# Minibinder edits against a bacterial YCII-related domain-containing protein

The starting design is an 83-residue minibinder that lays its second and third helices against a bacterial YCII-related domain-containing protein. Nothing here has been made or assayed: the structures and the effects on binding are all predictions.

Target sequence: MFIVILNYTAPLDEIDRHLEAHNTWLEENFAAGHFIASGRQDPRTGGLILARANDREELGRILARDPFGRNKVATHTVIDWRPSRASAESQWLLQP

Starting design: SRYARLKRELLRLLRRIARRHPDGRRIMRAIIEAVEADPAPELSPYQRFLFEQQLRYPRRYAREDRELAREVERIERELERLR

Predicted complex (target, then binder):
Amino acid sequence: MFIVILNYTAPLDEIDRHLEAHNTWLEENFAAGHFIASGRQDPRTGGLILARANDREELGRILARDPFGRNKVATHTVIDWRPSRASAESQWLLQP
Amino acid sequence: SRYARLKRELLRLLRRIARRHPDGRRIMRAIIEAVEADPAPELSPYQRFLFEQQLRYPRRYAREDRELAREVERIERELERLR
Repeated sequence: MFIVILNYTAPLDEIDRHLEAHNTWLEENFAAGHFIASGRQDPRTGGLILARANDREELGRILARDPFGRNKVATHTVIDWRPSRASAESQWLLQP
Repeated sequence: SRYARLKRELLRLLRRIARRHPDGRRIMRAIIEAVEADPAPELSPYQRFLFEQQLRYPRRYAREDRELAREVERIERELERLR
């Protein structure tokens, strides 16, 4: 599994200009099953995505389509993460 | 396998929706790409989770189209049988 941290590198005005396209990209990847959860950081300096992909290379192709990255208003930090414990309703997270 | 057949049924449904509903085309294509890229031979708990997420969007169109509703229901029944 992966944690993707979005780091804004532009003013919020510029971020907001790309927000609709970014949200469309999020929805596509939720629909595909690649994204489990996403959210805005507080304070609003970026975002975070909890993601699954077959490997880091597939995740890289997915992230390359993010309008925030393509328009150079954010960068991605990727953490490869292996959950070892989960709540009863989230045990599926522990599967490869 | 039964899972491979189920994936083919889902793909047919997604392609039909993409043809009939331009407003859903982009999302249906995103799901199609994910299903086609999945090499899994059988339905694991992870593949079940993916499939259930992927069915949420076709269900929206099924509310107004009885043919699509019958297809979604058929796929859902087959998914249950694979428990």

Binder helix 2 follows a target helix. Its R26 lies against target T24 and forms a salt bridge with E28, while binder I27, A30, I31 and A34 cover target E27, E28, A31 and A32. From helix 3, L50, Q54 and Y57 meet target G33, A32 and A31 respectively, and P45, Y46 and F49 reach target Q95, R52 and W92.

Each variant makes one edit to the parent, meaning the best design so far, and is compared with it.

## 1. Q54→P

Binder Q54, in helix 3, rests on target A32 and hydrogen-bonds to its backbone. With proline in its place, the modelled interface deteriorates. The binder can no longer be placed reliably on the target. Proline cannot donate that hydrogen bond and tends to break helices, and either could contribute.

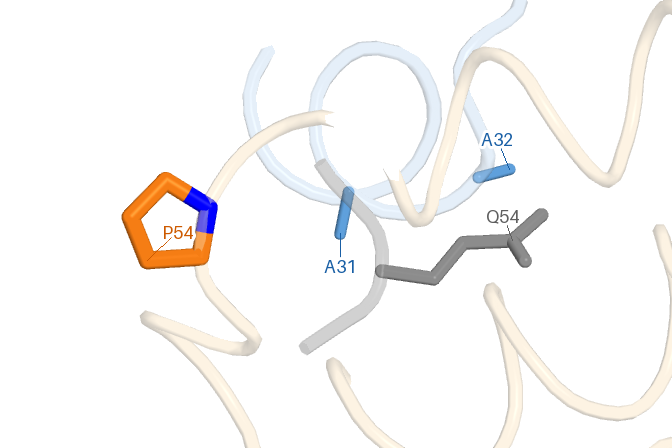
Q54→P laid onto the parent's pose near target A31 and A32, with the old side chain gray, the new one orange and target residues blue. The close-ups each come from a single predicted structure, whose polar contacts are dashed; some don't hold up in repeat predictions, and the text doesn't count them.

## 2. R26→N

Asparagine replaces the helix 2 arginine that touches target T24 and pairs with E28. The edit is predicted to be tolerated, with no real change, and is not carried forward. N26 only grazes target E28, while binder F49 gains a contact with target I36. The salt bridge therefore seems dispensable.

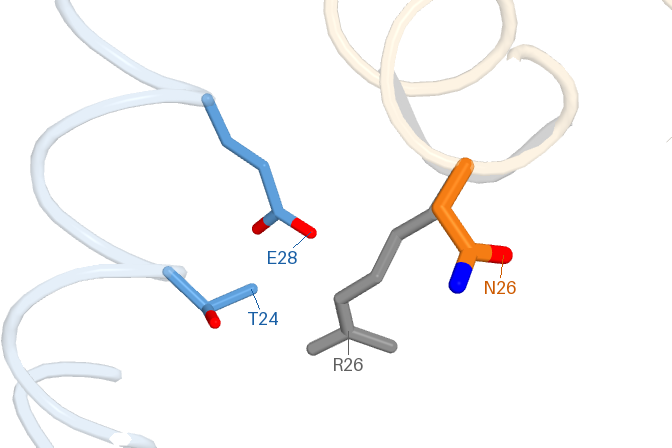
R26→N beside target T24 and E28.

## 3. Y46→R

Binder Y46, early in helix 3, lies against target R52. Arginine here is predicted to be damaging. No dependable pose emerges, possibly because the edit brings a positive charge up to the target's own arginine.

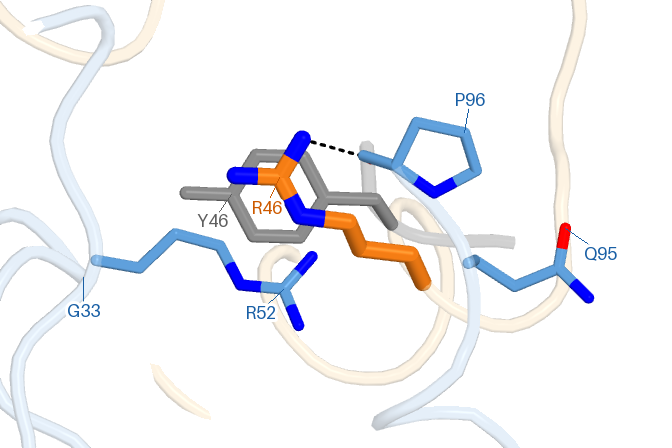
Y46→R with target G33, R52, Q95 and P96.

## 4. A34→L

In helix 2, the methyl group of A34 sits on target A32. The modelled interface deteriorates when leucine takes over, and the binder's position becomes uncertain. The two helices probably approach too closely here to admit a larger side chain.

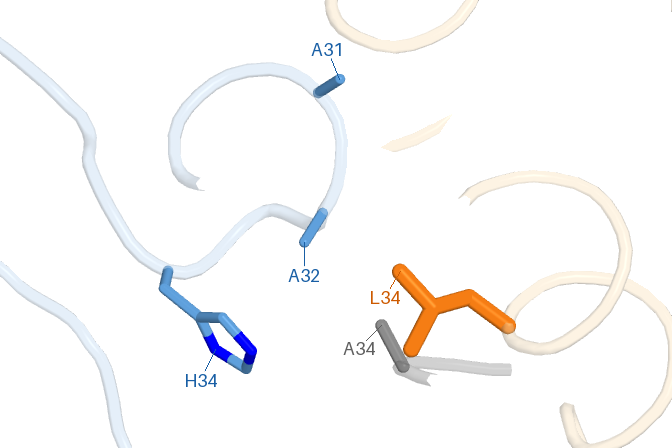
A34→L near target A31, A32 and H34.

## 5. Q54→K

Lysine replaces the binder glutamine that bonds to the backbone of target A32. The prediction is that this is damaging, with no well-defined complex. Lysine can donate hydrogen bonds, but its longer, charged side chain may fit poorly where a neutral amide sits.

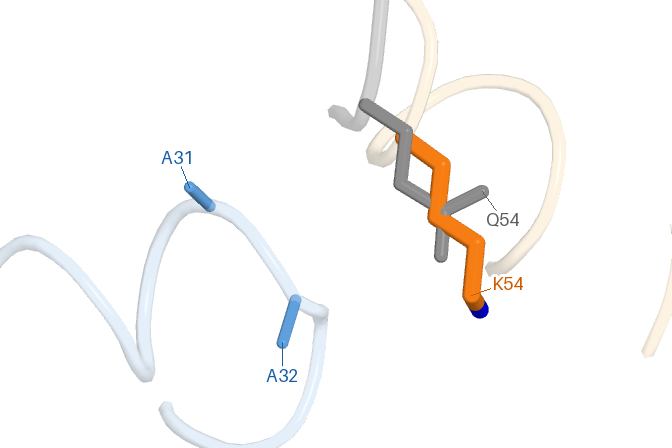
Q54→K next to target A31 and A32.

## 6. A34→M

Binder A34, in contact with target A32, becomes methionine. The modelled interface deteriorates, and the docking is left unresolved. Methionine is unbranched and more flexible than leucine, so their shared result points to a lack of room.

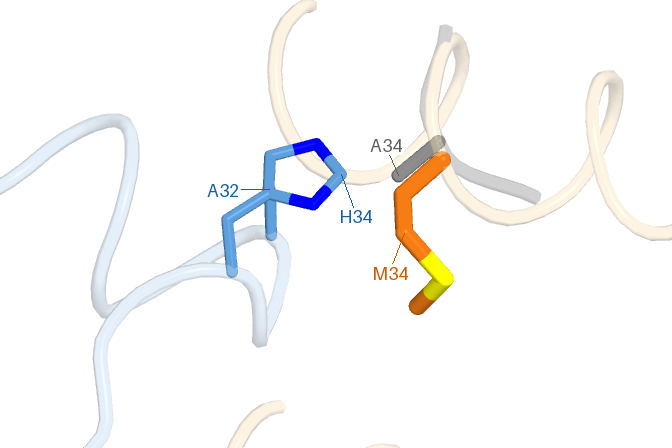
A34→M superposed on the parent's pose, with target A32 and H34.

## 7. Q54→M

This edit puts methionine in place of binder Q54, which both touches and hydrogen-bonds to target A32. It is predicted to be damaging, and the variant has no trustworthy pose. Methionine is about the size of glutamine but lacks its amide, which suggests that filling the space is not enough.

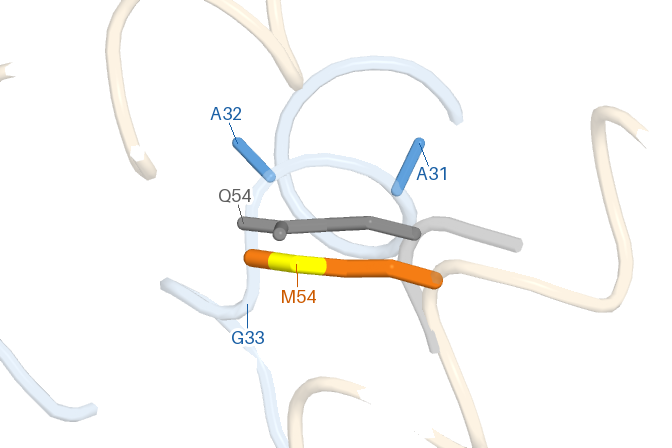
Q54→M alongside target A31, A32 and G33.

## 8. L50→K

Binder L50, in helix 3, lies on G33 in a target loop. With lysine there, the modelled interface improves greatly, and this variant becomes the parent.

K50 still rests on G33, and the gains appear elsewhere: binder P39 meets target N54, binder P45 meets target W92, and binder Y46 hydrogen-bonds to the backbone of target R52. Lysine offers a hydrocarbon stem for packing and a water-compatible tip. It may suit this loop better than branched leucine and let neighbouring residues settle closer, though its own contact does not explain the size of the gain.

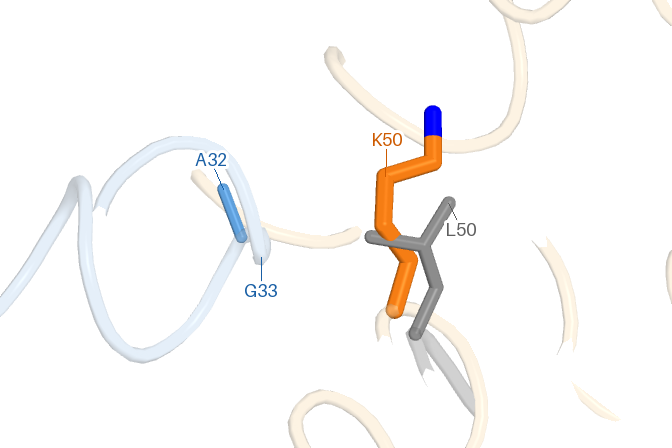
L50→K with target A32 and G33.

## 9. Q54→P

In the K50 parent, binder Q54 still touches target A32 and bonds to its backbone. Proline is predicted to be severely damaging in this setting. The complex has no reliable arrangement, so the benefit of K50 apparently cannot offset the loss of the amide and the likely strain on helix 3.

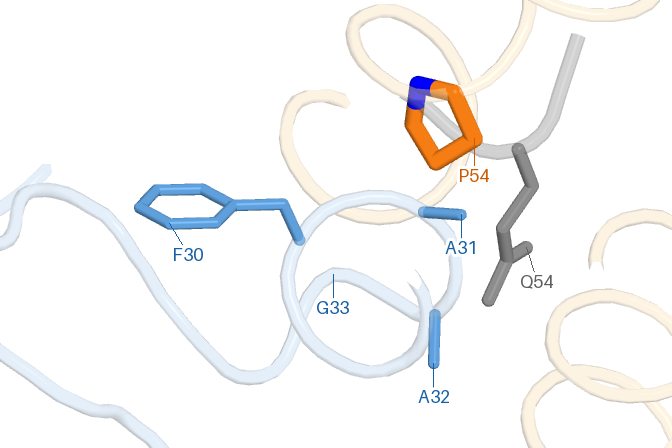
Q54→P near target F30, A31, A32 and G33.

## 10. Y46→S

Serine replaces binder Y46, which now lies against target R52 and bonds to its backbone. The modelled interface holds about level, and the parent keeps its tyrosine. S46 still touches R52 and bonds instead to the backbone of target P96, while binder P39 and P45 lose target N54 and W92. The new bond may compensate, and the aromatic ring appears inessential in this parent.

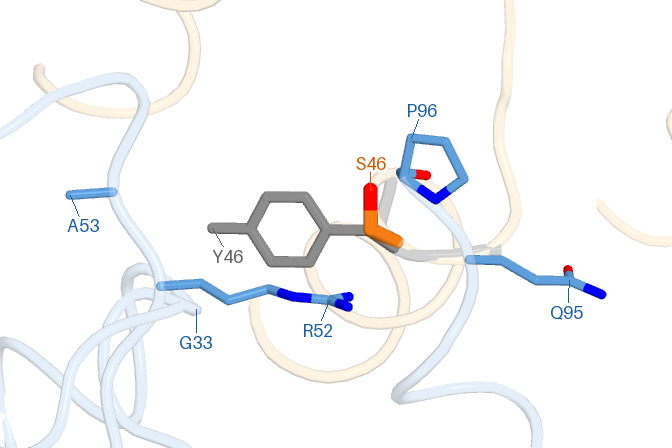
Y46→S among target G33, R52, A53, Q95 and P96.

## 11. Q53→W

Binder Q53, in helix 3, only brushes target F30, A31 and G33. On changing it to tryptophan, the modelled interface deteriorates sharply. W53 does press against F30 and A31 and hydrogen-bonds to the F30 backbone, but binder Y57 loses its contact with target E27. The bulky ring may disturb the seating of helix 3, a reminder that added local contacts need not make a better design.

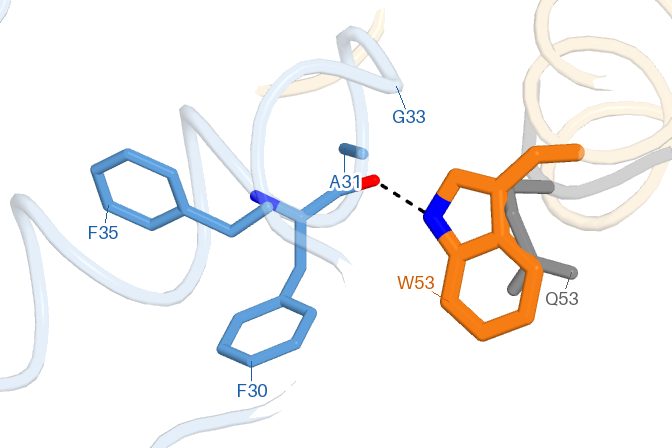
Q53→W beside target F30, A31, G33 and F35.

## 12. Y46→Q

Glutamine takes the place of binder Y46, with its packing and backbone hydrogen bond at target R52. This is predicted to be tolerated but brings no gain, so the parent stands. Q46 touches target R52 and P96, and binder P45 loses target W92. Together with the serine and arginine results, this suggests that the position accepts neutral polar groups more readily than a positive charge, although arginine was tried in an earlier parent.

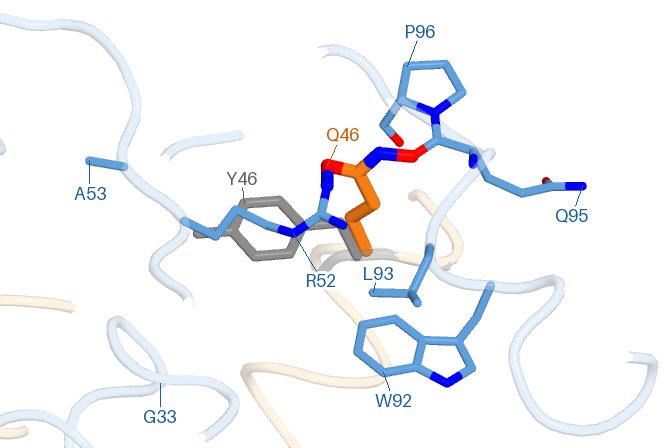
Q46 from the Y46→Q edit, with target residues including R52, W92, Q95 and P96.

## 13. R26→Y

Binder R26, which contacts target T24 and forms the salt bridge with E28, becomes tyrosine. The edit is predicted to be damaging. Y26 hardly reaches E28, although binder I27 gains target A31 and binder R60 pairs with target E27. Asparagine gives up the same salt bridge without penalty in the starting design, so the cost may come from a large ring that finds little to pack against.

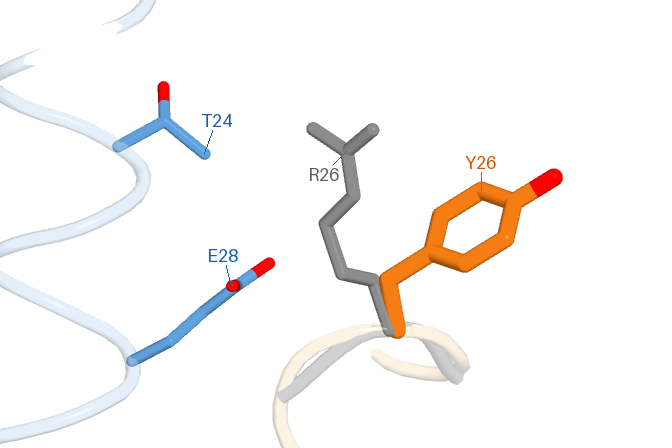
R26→Y near target T24 and E28.

## 14. F49→H

Binder F49, in helix 3, rests against target I36 and W92. Histidine is predicted to be advantageous, and it joins K50 in the new parent.

H49 keeps the W92 contact, gives up I36 and hydrogen-bonds to target R52. Binder Y46 now also reaches target M1, W92 and Q95, while binder R26, A30 and P45 lose their packing with target T24, E28 and Q95 respectively. Histidine probably suits the site because it combines a flat ring for the tryptophan with a nitrogen that can accept a bond from the arginine.

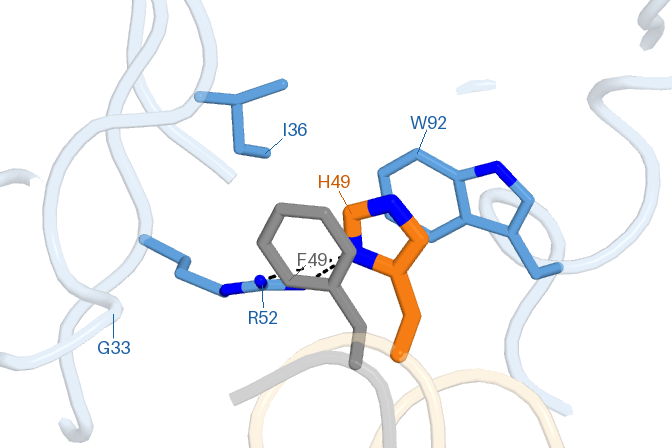
F49→H with target G33, I36, R52 and W92.

## 15. H49→R

Arginine replaces the binder histidine that bonds to target R52 and lies on W92. The modelled interface deteriorates markedly. R49 still touches W92, but the hydrogen bond is gone, binder Y46 loses target M1 and Q95, and binder K50 loses a contact it makes with R52 in the parent. An arginine side chain cannot accept a bond from R52 and likely repels it.

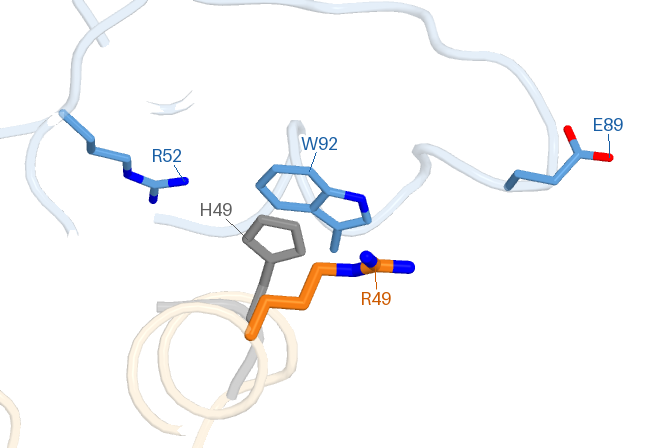
H49→R near target R52, E89 and W92.

## 16. Q54→P

With K50 and H49 both present, binder Q54 retains its packing and backbone bond at target A32. Substituting proline is predicted to be highly damaging, and no credible pose results. The same result across parents suggests a continuing need for the amide, a regular helix, or both.

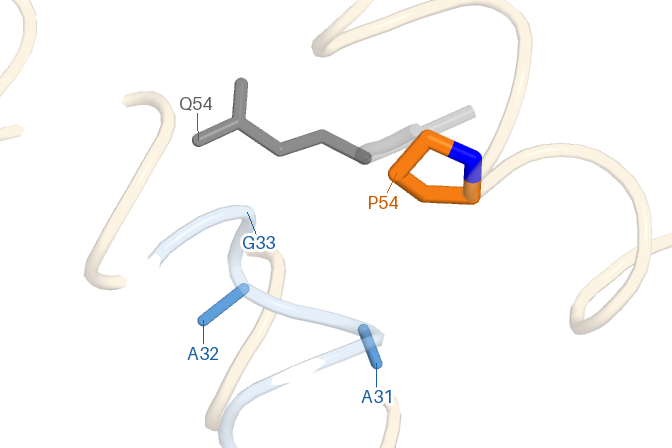
Q54→P beside target A31, A32 and G33.

## 17. E33→D

Binder E33, in helix 2, forms a salt bridge with target R65 in this parent. When it is shortened to aspartate, the modelled interface deteriorates. D33 makes no lasting contact with the target, though binder A30 regains target E28. The charge is unchanged, so the likely cause is the reach lost with one methylene group.

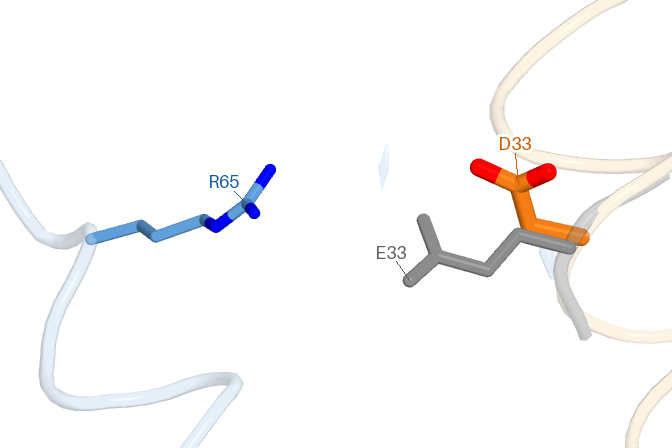
E33→D with target R65.

## 18. A34→N

Asparagine replaces binder A34, which sits on target A32. The edit is predicted to be strongly damaging. N34 keeps that contact and hydrogen-bonds to the A32 backbone and to target H34, and binder A30 and P45 regain target E28 and Q95. However, binder H49 and K50 both lose target R52, and binder Y46 loses target M1. As with leucine and methionine, size may be the problem, here shifting the binder at the expense of helix 3.

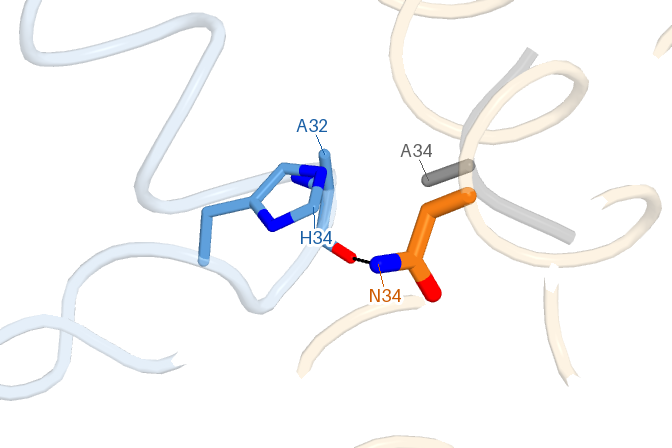
A34→N next to target A32 and H34.

## The final design and what the target wants

The best design overall is variant 14, carrying L50→K and F49→H. Its modelled interface is much improved over the start and is predicted with confidence.

Final design: SRYARLKRELLRLLRRIARRHPDGRRIMRAIIEAVEADPAPELSPYQRHKFEQQLRYPRRYAREDRELAREVERIERELERLR

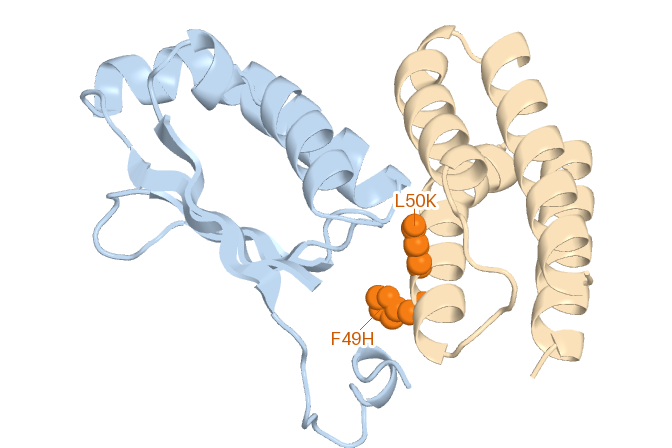
The whole final complex, with the target pale blue, the binder pale orange and the side chains changed by L50→K and F49→H as orange spheres.

The predictions favor a close fit around target A31, A32 and G33. Binder position 34 does best as a small alanine, and position 54 as a glutamine bonded to the A32 backbone; every replacement tried at either is damaging. At position 50, lysine is strongly preferred to leucine. Binder Q53, which in the final model bonds to target R52 and the backbones of F30 and F35, is far preferable to tryptophan.

Around target R52 and W92, the predictions favor histidine at binder position 49, where it can both pack and hydrogen-bond. Position 46 is more permissive, accepting tyrosine, serine or glutamine in the K50 parent. On helix 2, position 33 appears to need glutamate's length to reach target R65, whereas position 26 tolerates asparagine despite losing its salt bridge.

The edits to avoid, according to these predictions, are added bulk at binder positions 34 and 53, proline or other loss of the amide at 54, tyrosine at 26, and arginine at 46 or 49, where it would face target R52.